The target is a C-type lysozyme inhibitor domain-containing protein from Alphaproteobacteria, or possibly one domain of it: MPNRAILTRGIAASMLLVLAGCDDFTRFRHEQYLCPMNPYGIGEIIINSSKKGDTAKMLTINGEKTLTIQDSSQKEINLVADDLFIHANRETGSLKLIRKNRFHTMQCEVSIFTM

The starting binder is a nanobody of 119 residues: QVQLVESGGGLVQAGGTLKLSCAASGSIFRFWTMAWYRQAPGKQRELVASIYLVGITEYADSVKGRFTISKDNAENTLYLRMNSLKPEDTAVYYCKAIRLEPDGIARYWGQGTQVTVSS

Predicted complex (target, then binder):
């Protein structure tokens, strides 16, 4: 499988990193987690603003689900929907999903684009 | 093994319409995302429109209301209908597809089709 060559990420996060805290610049970011096939059917998480209370999209094989930003930092974001909690590492793309007293870790490709 | 082949480009007058096609061949039908990108001379390749497996679409601001992305799963073909074309739409248009796999993410690009909009 030729997965090596065509990865074109528009990583233009350098200016955003200087101001990345929980401030106003997070409202103009397109942050995407693209996930390999997994048993939970999660294909993508899209975050355009990571301020507490903002919403994000989770695209699954069964449709779109809305996530709420519970809190965030420069390195981590916590998202919730119903009984699903997601801890995302913004640097590595690693996700920890917690539902009912079980958890699962999965590795996604994280990309950050600025507008 | 997957091949994407674009067609439907050409020369058109400003205000005109074109419909681009991207036929996917090989043994794969279910892409997570398919998209159109374009690249004008001397510029970076930019996203024009995307469509997800679940039918959600996204458009660049510069084409909203004028362009429509769609796909035909039975024909394994992606489309871009471009209305009200402007000279600034002149570019090579590329088809992209993303497949999710258990061990990673596969990305495929077509070779491109030229669209030229004359004033």
């Amino acid at each position: 499988m030729p997965n090596r060559a065509i990865l074109t990420r528009g990583i233009a996060a350098s200016m955003l990193l200087v101001l990345a805290g929980c401030d106003d610049f997070t409202r103009f970011r397109h942050e995407q987690y693209l996930c390999p096939m997994n048993p939970y059917g999660i294909g993508e998480i899209i975050i355009n603003s990571s301020k507490k209370g903002d919403t994000a999209k989770m695209l699954t094989i069964n449709g779109e689900k809305t996530l709420t930003i519970q809190d965030s930092s420069q390195k981590e974001i916590n998202l919730v929907a119903d009984d699903l909690f997601i801890h995302a590492n913004r640097e590595t793309g690693s996700l920890k999903l917690i539902r009912k007293n079980r958890f699962h870790t999965m590795q996604c490709e994280v990309s950050i684009f600025t507008m | 093994q997957v091949q994407l082949v674009e067609s439907g480009g050409g020369l058109v007058q400003a205000g005109g319409t074109l419909k681009l096609s991207c036929a996917a061949s090989g043994s794969i039908f279910r892409f997570w995302t398919m998209a159109w990108y374009r690249q004008a001379p001397g510029k970076q390749r930019e996203l024009v429109a995307s469509i997800y497996l679940v039918g959600i679409t996204e458009y660049a601001d510069s084409v909203k209301g004028r362009f429509t992305i769609s796909k035909d799963n039975a024909e394994n073909t992606l489309y871009l209908r471009m209305n009200s074309l402007k000279p600034e739409d002149t570019a090579v248009y590329y088809c992209k597809a993303i497949r999710l796999e258990p061990d990673g993410i596969a990305r495929y690009w077509g070779q491109g089709t030229q669209v030229t909009v004359s004033s």

The site on the target combines strand residues L34, C35, G43, E44, L59, T60, E64 and E109 with loop residues P36, M37 and I61 to G63. Both chains are numbered sequentially, with no antibody numbering scheme. Every structure and binding effect here is computed, not measured.

At the start, the binder's W32 in CDR1 lies against target G43, E44, L59 and T60, and both it and Y52 in CDR2 hydrogen-bond to E44. In CDR3, I98, L100 and I105 gather around target L34, E101 and P102 meet target M37, and R107 forms a salt bridge with target E109.

Each step makes several replacements in the reference, meaning the best design so far.

## Step 1: positions 54, 107 and 108

V54M, R107G and Y108V: probably a much worse binder, according to the prediction. No reliable pose emerges. V54 only grazes the target's T60, I61 and G63, and Y108 has no steady contact. Glycine cannot replace R107's salt bridge to target E109, which makes that loss the likeliest cause. The starting design remains the reference.

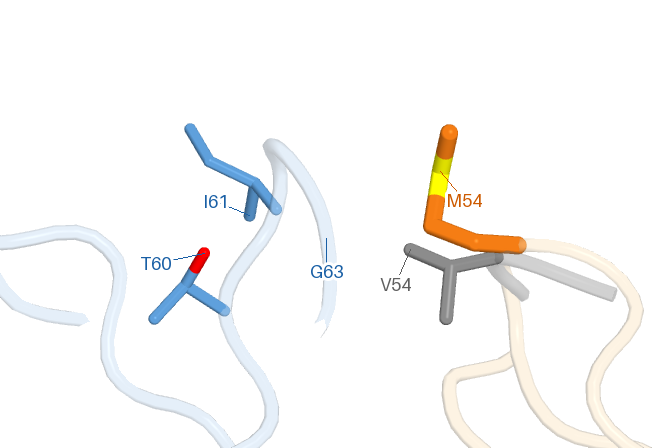
V54M overlaid on the earlier pose near target T60, I61 and G63, with the old side chain gray, the new one orange and target residues blue. In every panel, a dashed line is a polar contact in that particular model; the discussion ignores those that don't recur across predictions.

## Step 2: positions 99, 101 and 104

With R99Q, E101L and G104S, predicted binding comes out stronger than for the reference. Position 101 keeps its hydrogen bond to target M37, which joins two backbones and so needs no glutamate. Position 99 stays out of steady contact, and 104 still brushes target P36. Over in CDR2, V54 now rests against target G63. The contacts single out no one replacement, and all three enter the reference.

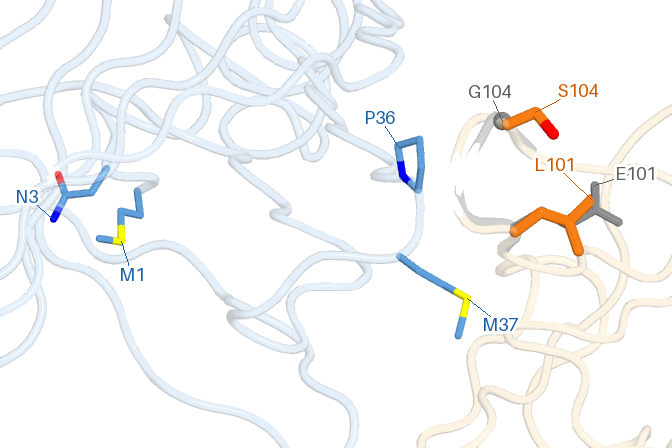
E101L and G104S with target P36 and M37.

## Step 3: positions 101, 103 and 104

Predicted affinity following L101G, D103H and S104M turns out far lower. The backbone bond to target M37 survives, and the only change is that position 103 loses its faint touch on target P36. That hardly explains the drop, though glycine may make CDR3 too flexible. The reference stands.

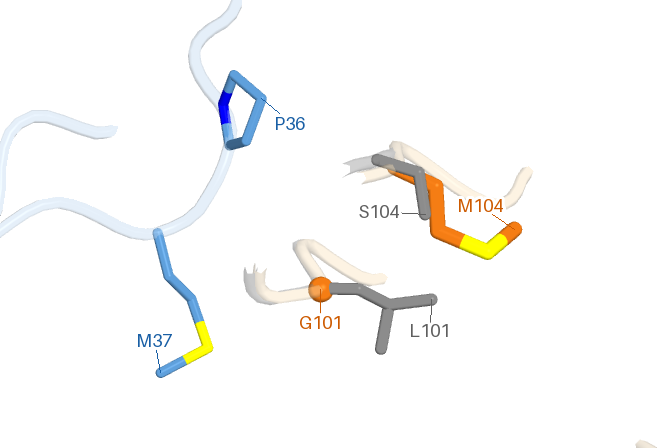
L101G and S104M beside target P36 and M37.

## Step 4: positions 101, 105 and 107

L101Y, I105L and R107N appear highly detrimental to modelled binding, leaving no dependable pose. In the reference, I105 fits against target L34, C35, P36 and E109, and leucine branches at a different carbon. Neutral asparagine also gives up the salt bridge to E109. Either could matter, as could the bulkier tyrosine, and none is kept.

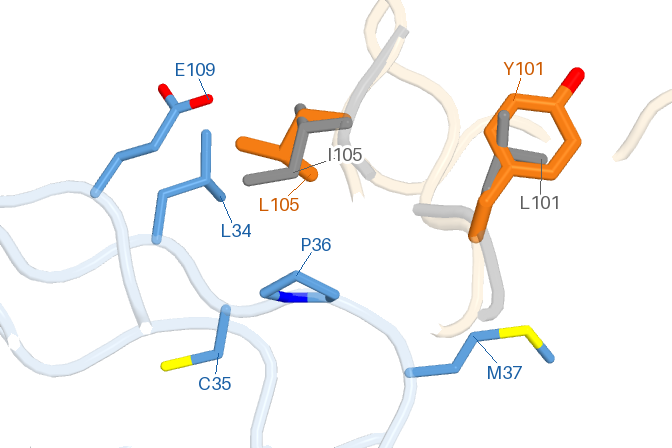
I105L and L101Y overlaid on the earlier pose, with target L34 to M37 and E109.

## Step 5: positions 29, 54 and 103

Predicted binding with F29A, V54S and D103G improves. Serine gives up valine's packing on target G63 and lightly skims the stretch from T60 to G63. Its neighbors gain: L53 settles on target I61 and I56 on G63, while in CDR3 L100 reaches target P36. A small residue at 54 may let CDR2 sit closer, although the other two replacements, whose own contacts do not change, could contribute. This becomes the reference.

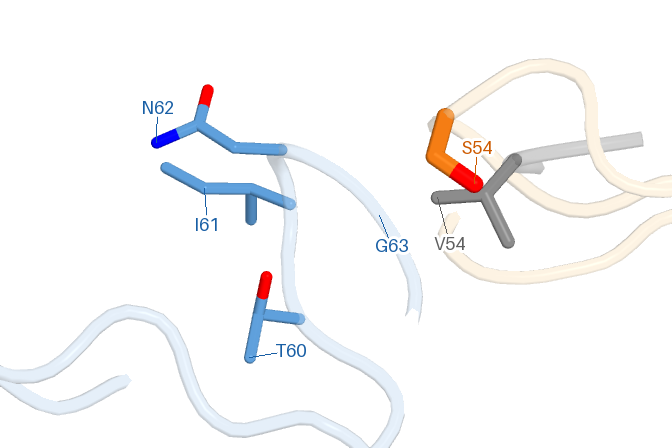
V54S next to target T60, I61, N62 and G63.

## Step 6: positions 32, 53 and 98

Consider W32N, L53V and I98M. Relative to the reference, computed affinity is sharply lowered, and the pose becomes uncertain. W32 spreads its double ring across target G43, E44 and L59 to I61, an area asparagine cannot cover. The changes at 53 and 98 may also disturb packing on target I61 and L34. The set is dropped.

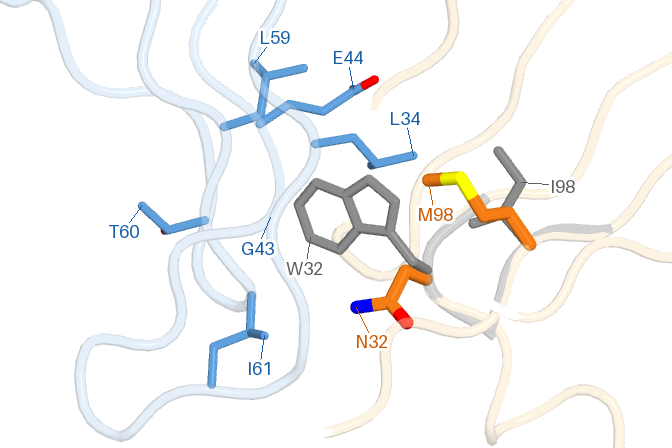
W32N and I98M overlaid on the earlier pose, with target L34, G43, E44 and L59 to I61.

## Step 7: positions 32, 54 and 56

W32L, S54F and I56W: by prediction, a much worse binder, with no trustworthy pose. Leucine is hydrophobic but lacks tryptophan's broad face. Meanwhile, two large rings arrive where CDR2 runs along target T60 to E64, and may crowd it. The reference is unchanged.

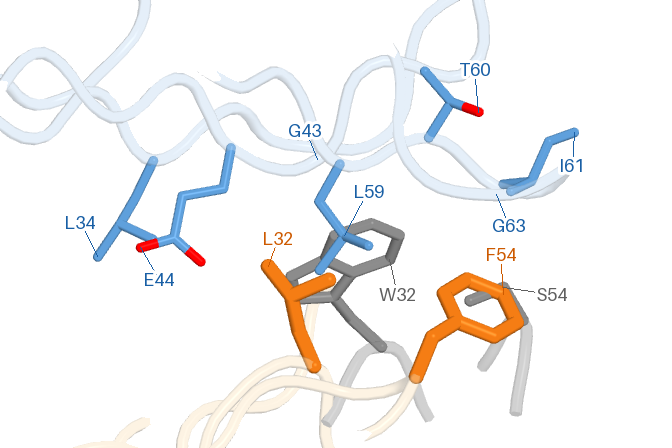
W32L and S54F with target G43, E44, L59 to I61 and G63.

## Step 8: positions 30, 56 and 103

With R30G, I56L and G103D, predicted binding comes out about equal to the reference. Position 30 has no steady contact either way, and 103 still grazes target P36. Where I56 lay against target G63 and E64, leucine only brushes L59 and E64. These positions seem tolerant, unless their effects cancel. The reference stays.

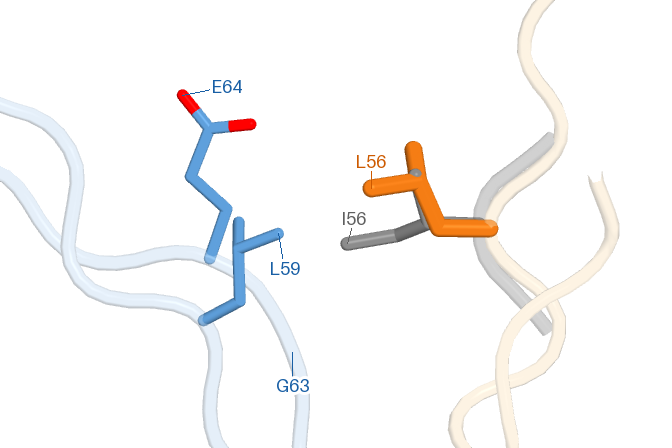
I56L near target L59, G63 and E64.

## Step 9: positions 32, 100 and 102

Computed affinity following W32Q, L100V and P102L turns out far lower, and the binder cannot be placed reliably. Glutamine removes the ring over target G43, valine shortens the side chain on target L34 to P36, and leucine replaces the rigid proline on target M37. With all these contacts disturbed together, the blame cannot be divided. Nothing carries forward.

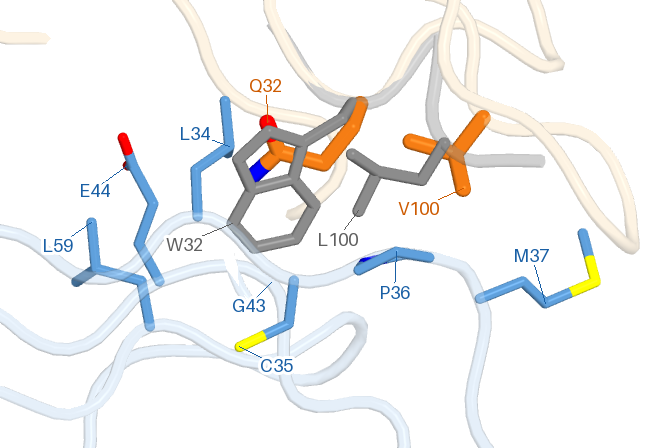
W32Q and L100V overlaid on the earlier pose, with target L34 to M37, G43 and E44.

## Step 10: positions 32, 100 and 105

W32Y, L100V and I105V appear strongly detrimental to predicted binding. Each is conservative, yet no convincing pose remains. All three shrink a side chain, one over target G43 and two around target L34, suggesting that this surface needs filling as well as the right chemistry. The reference stands.

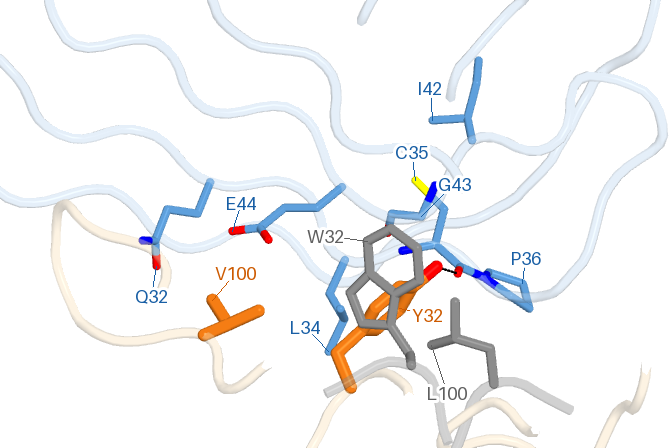
W32Y and L100V with target L34, C35, P36, G43 and E44.

## Step 11: positions 52, 54 and 98

Modelled binding with Y52F, S54L and I98F worsens greatly, and the pose is in doubt. Phenylalanine at 52 lacks the hydroxyl that can bond to target E44. The other replacements add bulk beside the target's T60 to G63 stretch and on its L34. All are discarded.

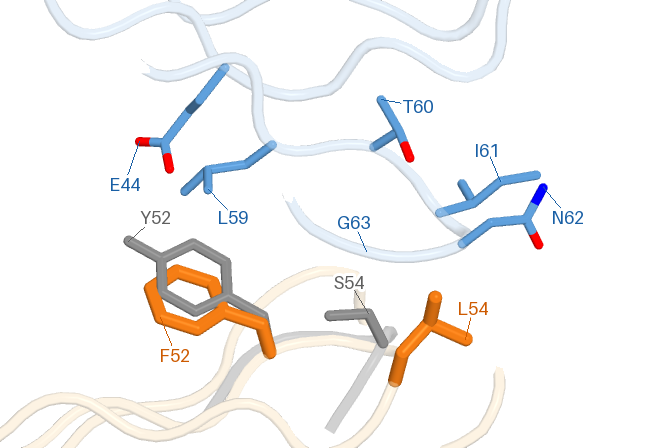
Y52F and S54L overlaid on the earlier pose, with target E44 and L59 to G63.

## Step 12: positions 54, 98 and 102

Consider S54V, I98R and P102I. Predicted affinity is lowered relative to the reference, despite some attractive contacts. R98 stays on target L34 and adds a salt bridge to E44, I102 still covers target M37, and L100 gains target G43. However, V54 returns to target G63 while I56 loses both G63 and E64. This partly reverses step 5 and hints that valine holds its neighbor away. The reference stays.

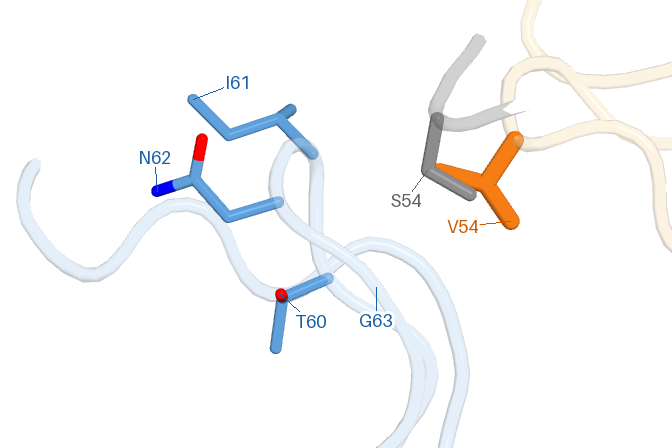
S54V beside target T60 to G63.

## Step 13: positions 102, 104 and 107

P102I, S104R and R107N: a much worse binder in the prediction, without a settled pose. I102 was compatible with a pose in step 12, so suspicion shifts toward the long arginine beside target P36 and another loss of the salt bridge to target E109. None is adopted.

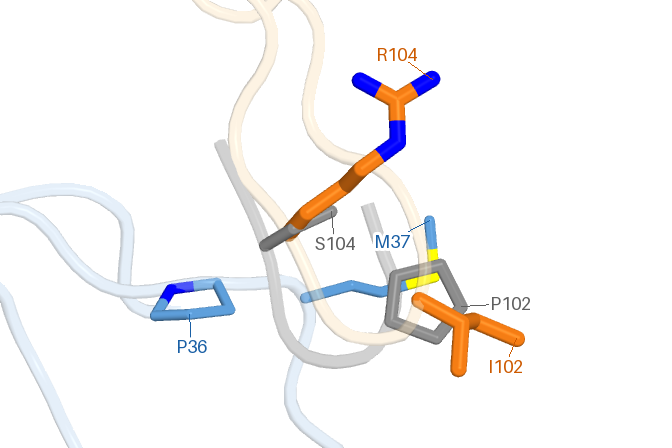
P102I and S104R overlaid on the earlier pose, with target P36 and M37.

## Step 14: positions 31, 101 and 103

With F31L, L101G and G103D, predicted binding comes out weaker than for the reference. The replaced positions interact as before, including the backbone bond to target M37, but L100 slips off target L34 and P36. As in step 3, glycine at 101 accompanies a decline, perhaps by loosening the loop that positions L100. The reference is unchanged.

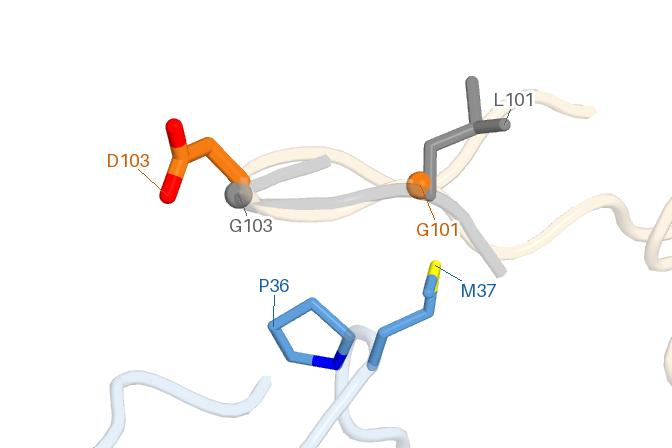
L101G and G103D near target P36 and M37.

## Step 15: positions 53, 54 and 107

Computed affinity following L53F, S54N and R107S turns out far lower. F53 leaves target I61 and merely grazes T60, N54 has no steady contact, and S107 loses the salt bridge to target E109. Elsewhere W32 loses target I61, I56 loses G63, and L100 trades P36 for G43. The interface seems to loosen at both ends, and the set is dropped.

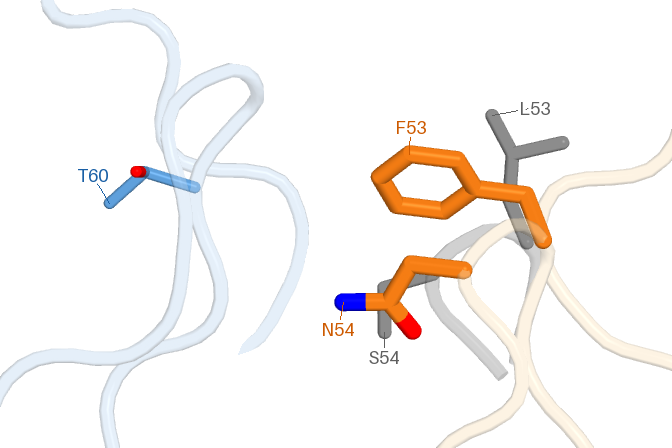
S54N and L53F near target T60, with the old binder overlaid on the new pose.

## Step 16: positions 31, 52 and 56

F31L, Y52K and I56L appear beneficial to predicted binding. Lysine exchanges tyrosine's hydrogen bond to target E44 and packing on L59 for a salt bridge with E44, a natural match for that acid. L56 holds target G63 and E64, and L31 has no steady contact, while L100 lets go of target P36. F31L and I56L each appeared earlier in sets that brought no gain, so lysine is the likeliest contributor, though it is not tested alone. All three join the reference.

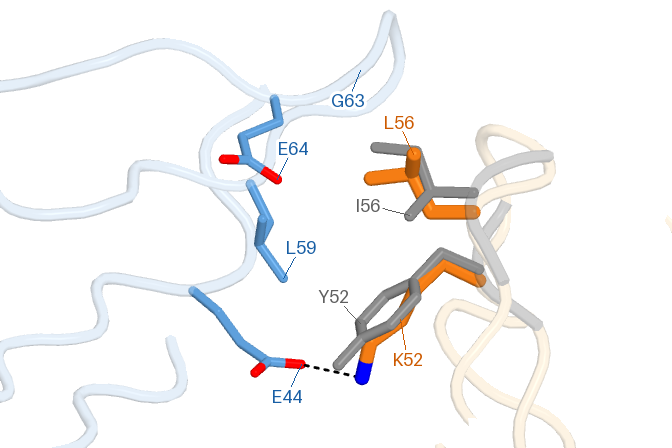
I56L and Y52K with target E44, L59, G63 and E64.

## Step 17: positions 32, 103 and 105

Predicted binding with W32D, G103M and I105V worsens sharply, with no reliable pose. Aspartate removes W32's packing and hydrogen bond and puts a negative charge near the target's acidic E44. Valine trims the side chain on target L34 to P36, and methionine adds bulk near P36. The reference stands.

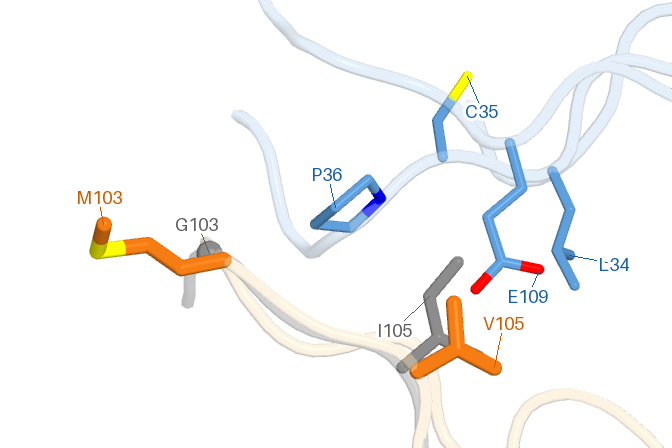
I105V and G103M overlaid on the earlier pose, with target L34 to P36 and E109.

## Step 18: positions 32, 100 and 103

Consider W32Y, L100Y and G103Q. Against the reference, modelled affinity is greatly lowered and the pose is uncertain. Tyrosine at 32 may again be an inadequate stand-in over target G43 and E44, while at 100 it may be too large for leucine's place on target L34. None is kept.

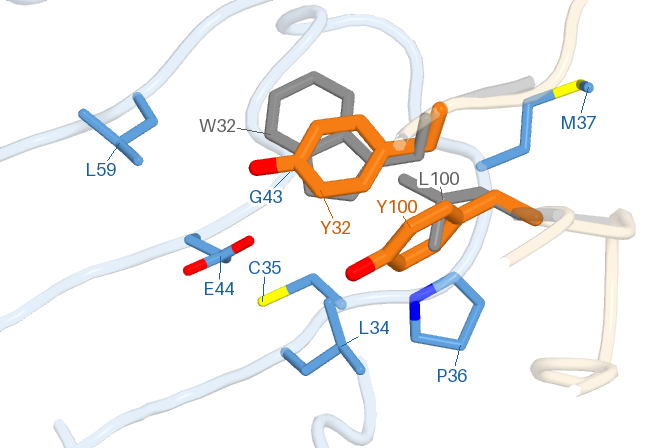
W32Y and L100Y overlaid on the earlier pose, with target L34 to M37, G43 and E44.

## Step 19: positions 32, 101 and 105

W32E, L101F and I105N: probably a much worse binder, with no dependable pose in the model. Glutamate could repel target E44, and polar asparagine is a poor match for target L34, C35 and P36. Phenylalanine could in principle keep the backbone bond to target M37, but its effect cannot be separated. The reference stays.

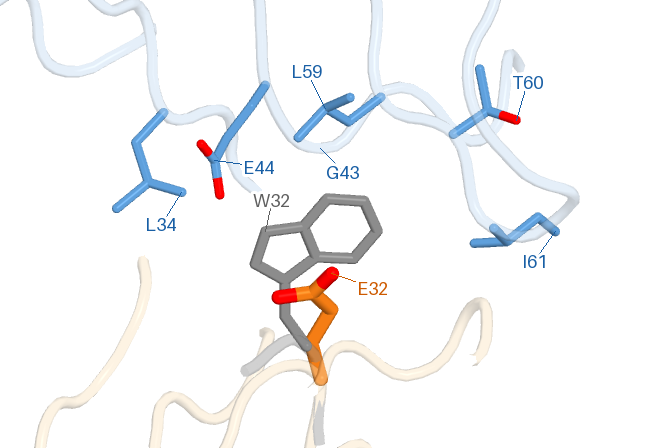
W32E overlaid on the earlier pose, with target G43, E44 and L59 to I61.

## What this target wants

The best design is the one from step 16: QVQLVESGGGLVQAGGTLKLSCAASGSIARLWTMAWYRQAPGKQRELVASIKLSGLTEYADSVKGRFTISKDNAENTLYLRMNSLKPEDTAVYYCKAIQLLPGSIARYWGQGTQVTVSS

It carries F29A, F31L, Y52K, V54S, I56L, R99Q, E101L, D103G and G104S. It is predicted to bind far better than the start, and its interface is modelled with confidence.

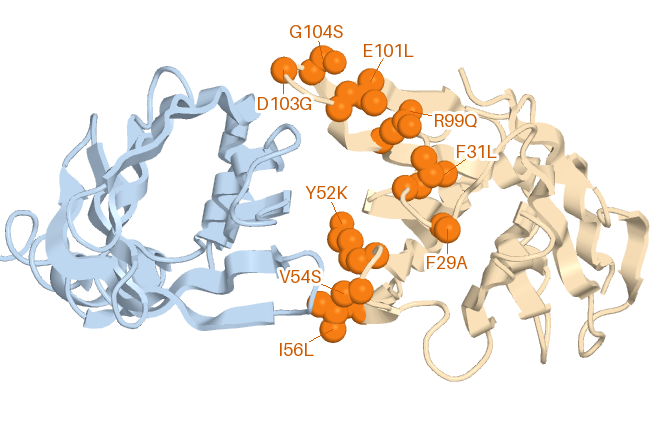
The final complex, with the target pale blue, the binder pale orange and side chains that differ from the start as orange spheres.

Replacements always come in groups, so advice on any one position is an inference. The predictions favor tryptophan at binder position 32, spanning target G43, E44 and L59 to I61, and arginine at 107, paired with target E109. Every set that replaces either fares far worse.

In CDR2, they favor lysine at 52 facing target E44, leucine at 53 on I61, a small serine at 54, and leucine or isoleucine at 56 on G63 and E64. In CDR3, they favor the aliphatic cluster of I98, L100 and I105 around target L34, with L101's backbone and P102 meeting M37.

The changes to avoid, on these predictions, are acids at 32, bulk at 54, glycine at 101 and reshaping the cluster around target L34, even conservatively. An extra salt bridge, as step 12 suggests, is no guarantee of a gain when packing elsewhere is lost.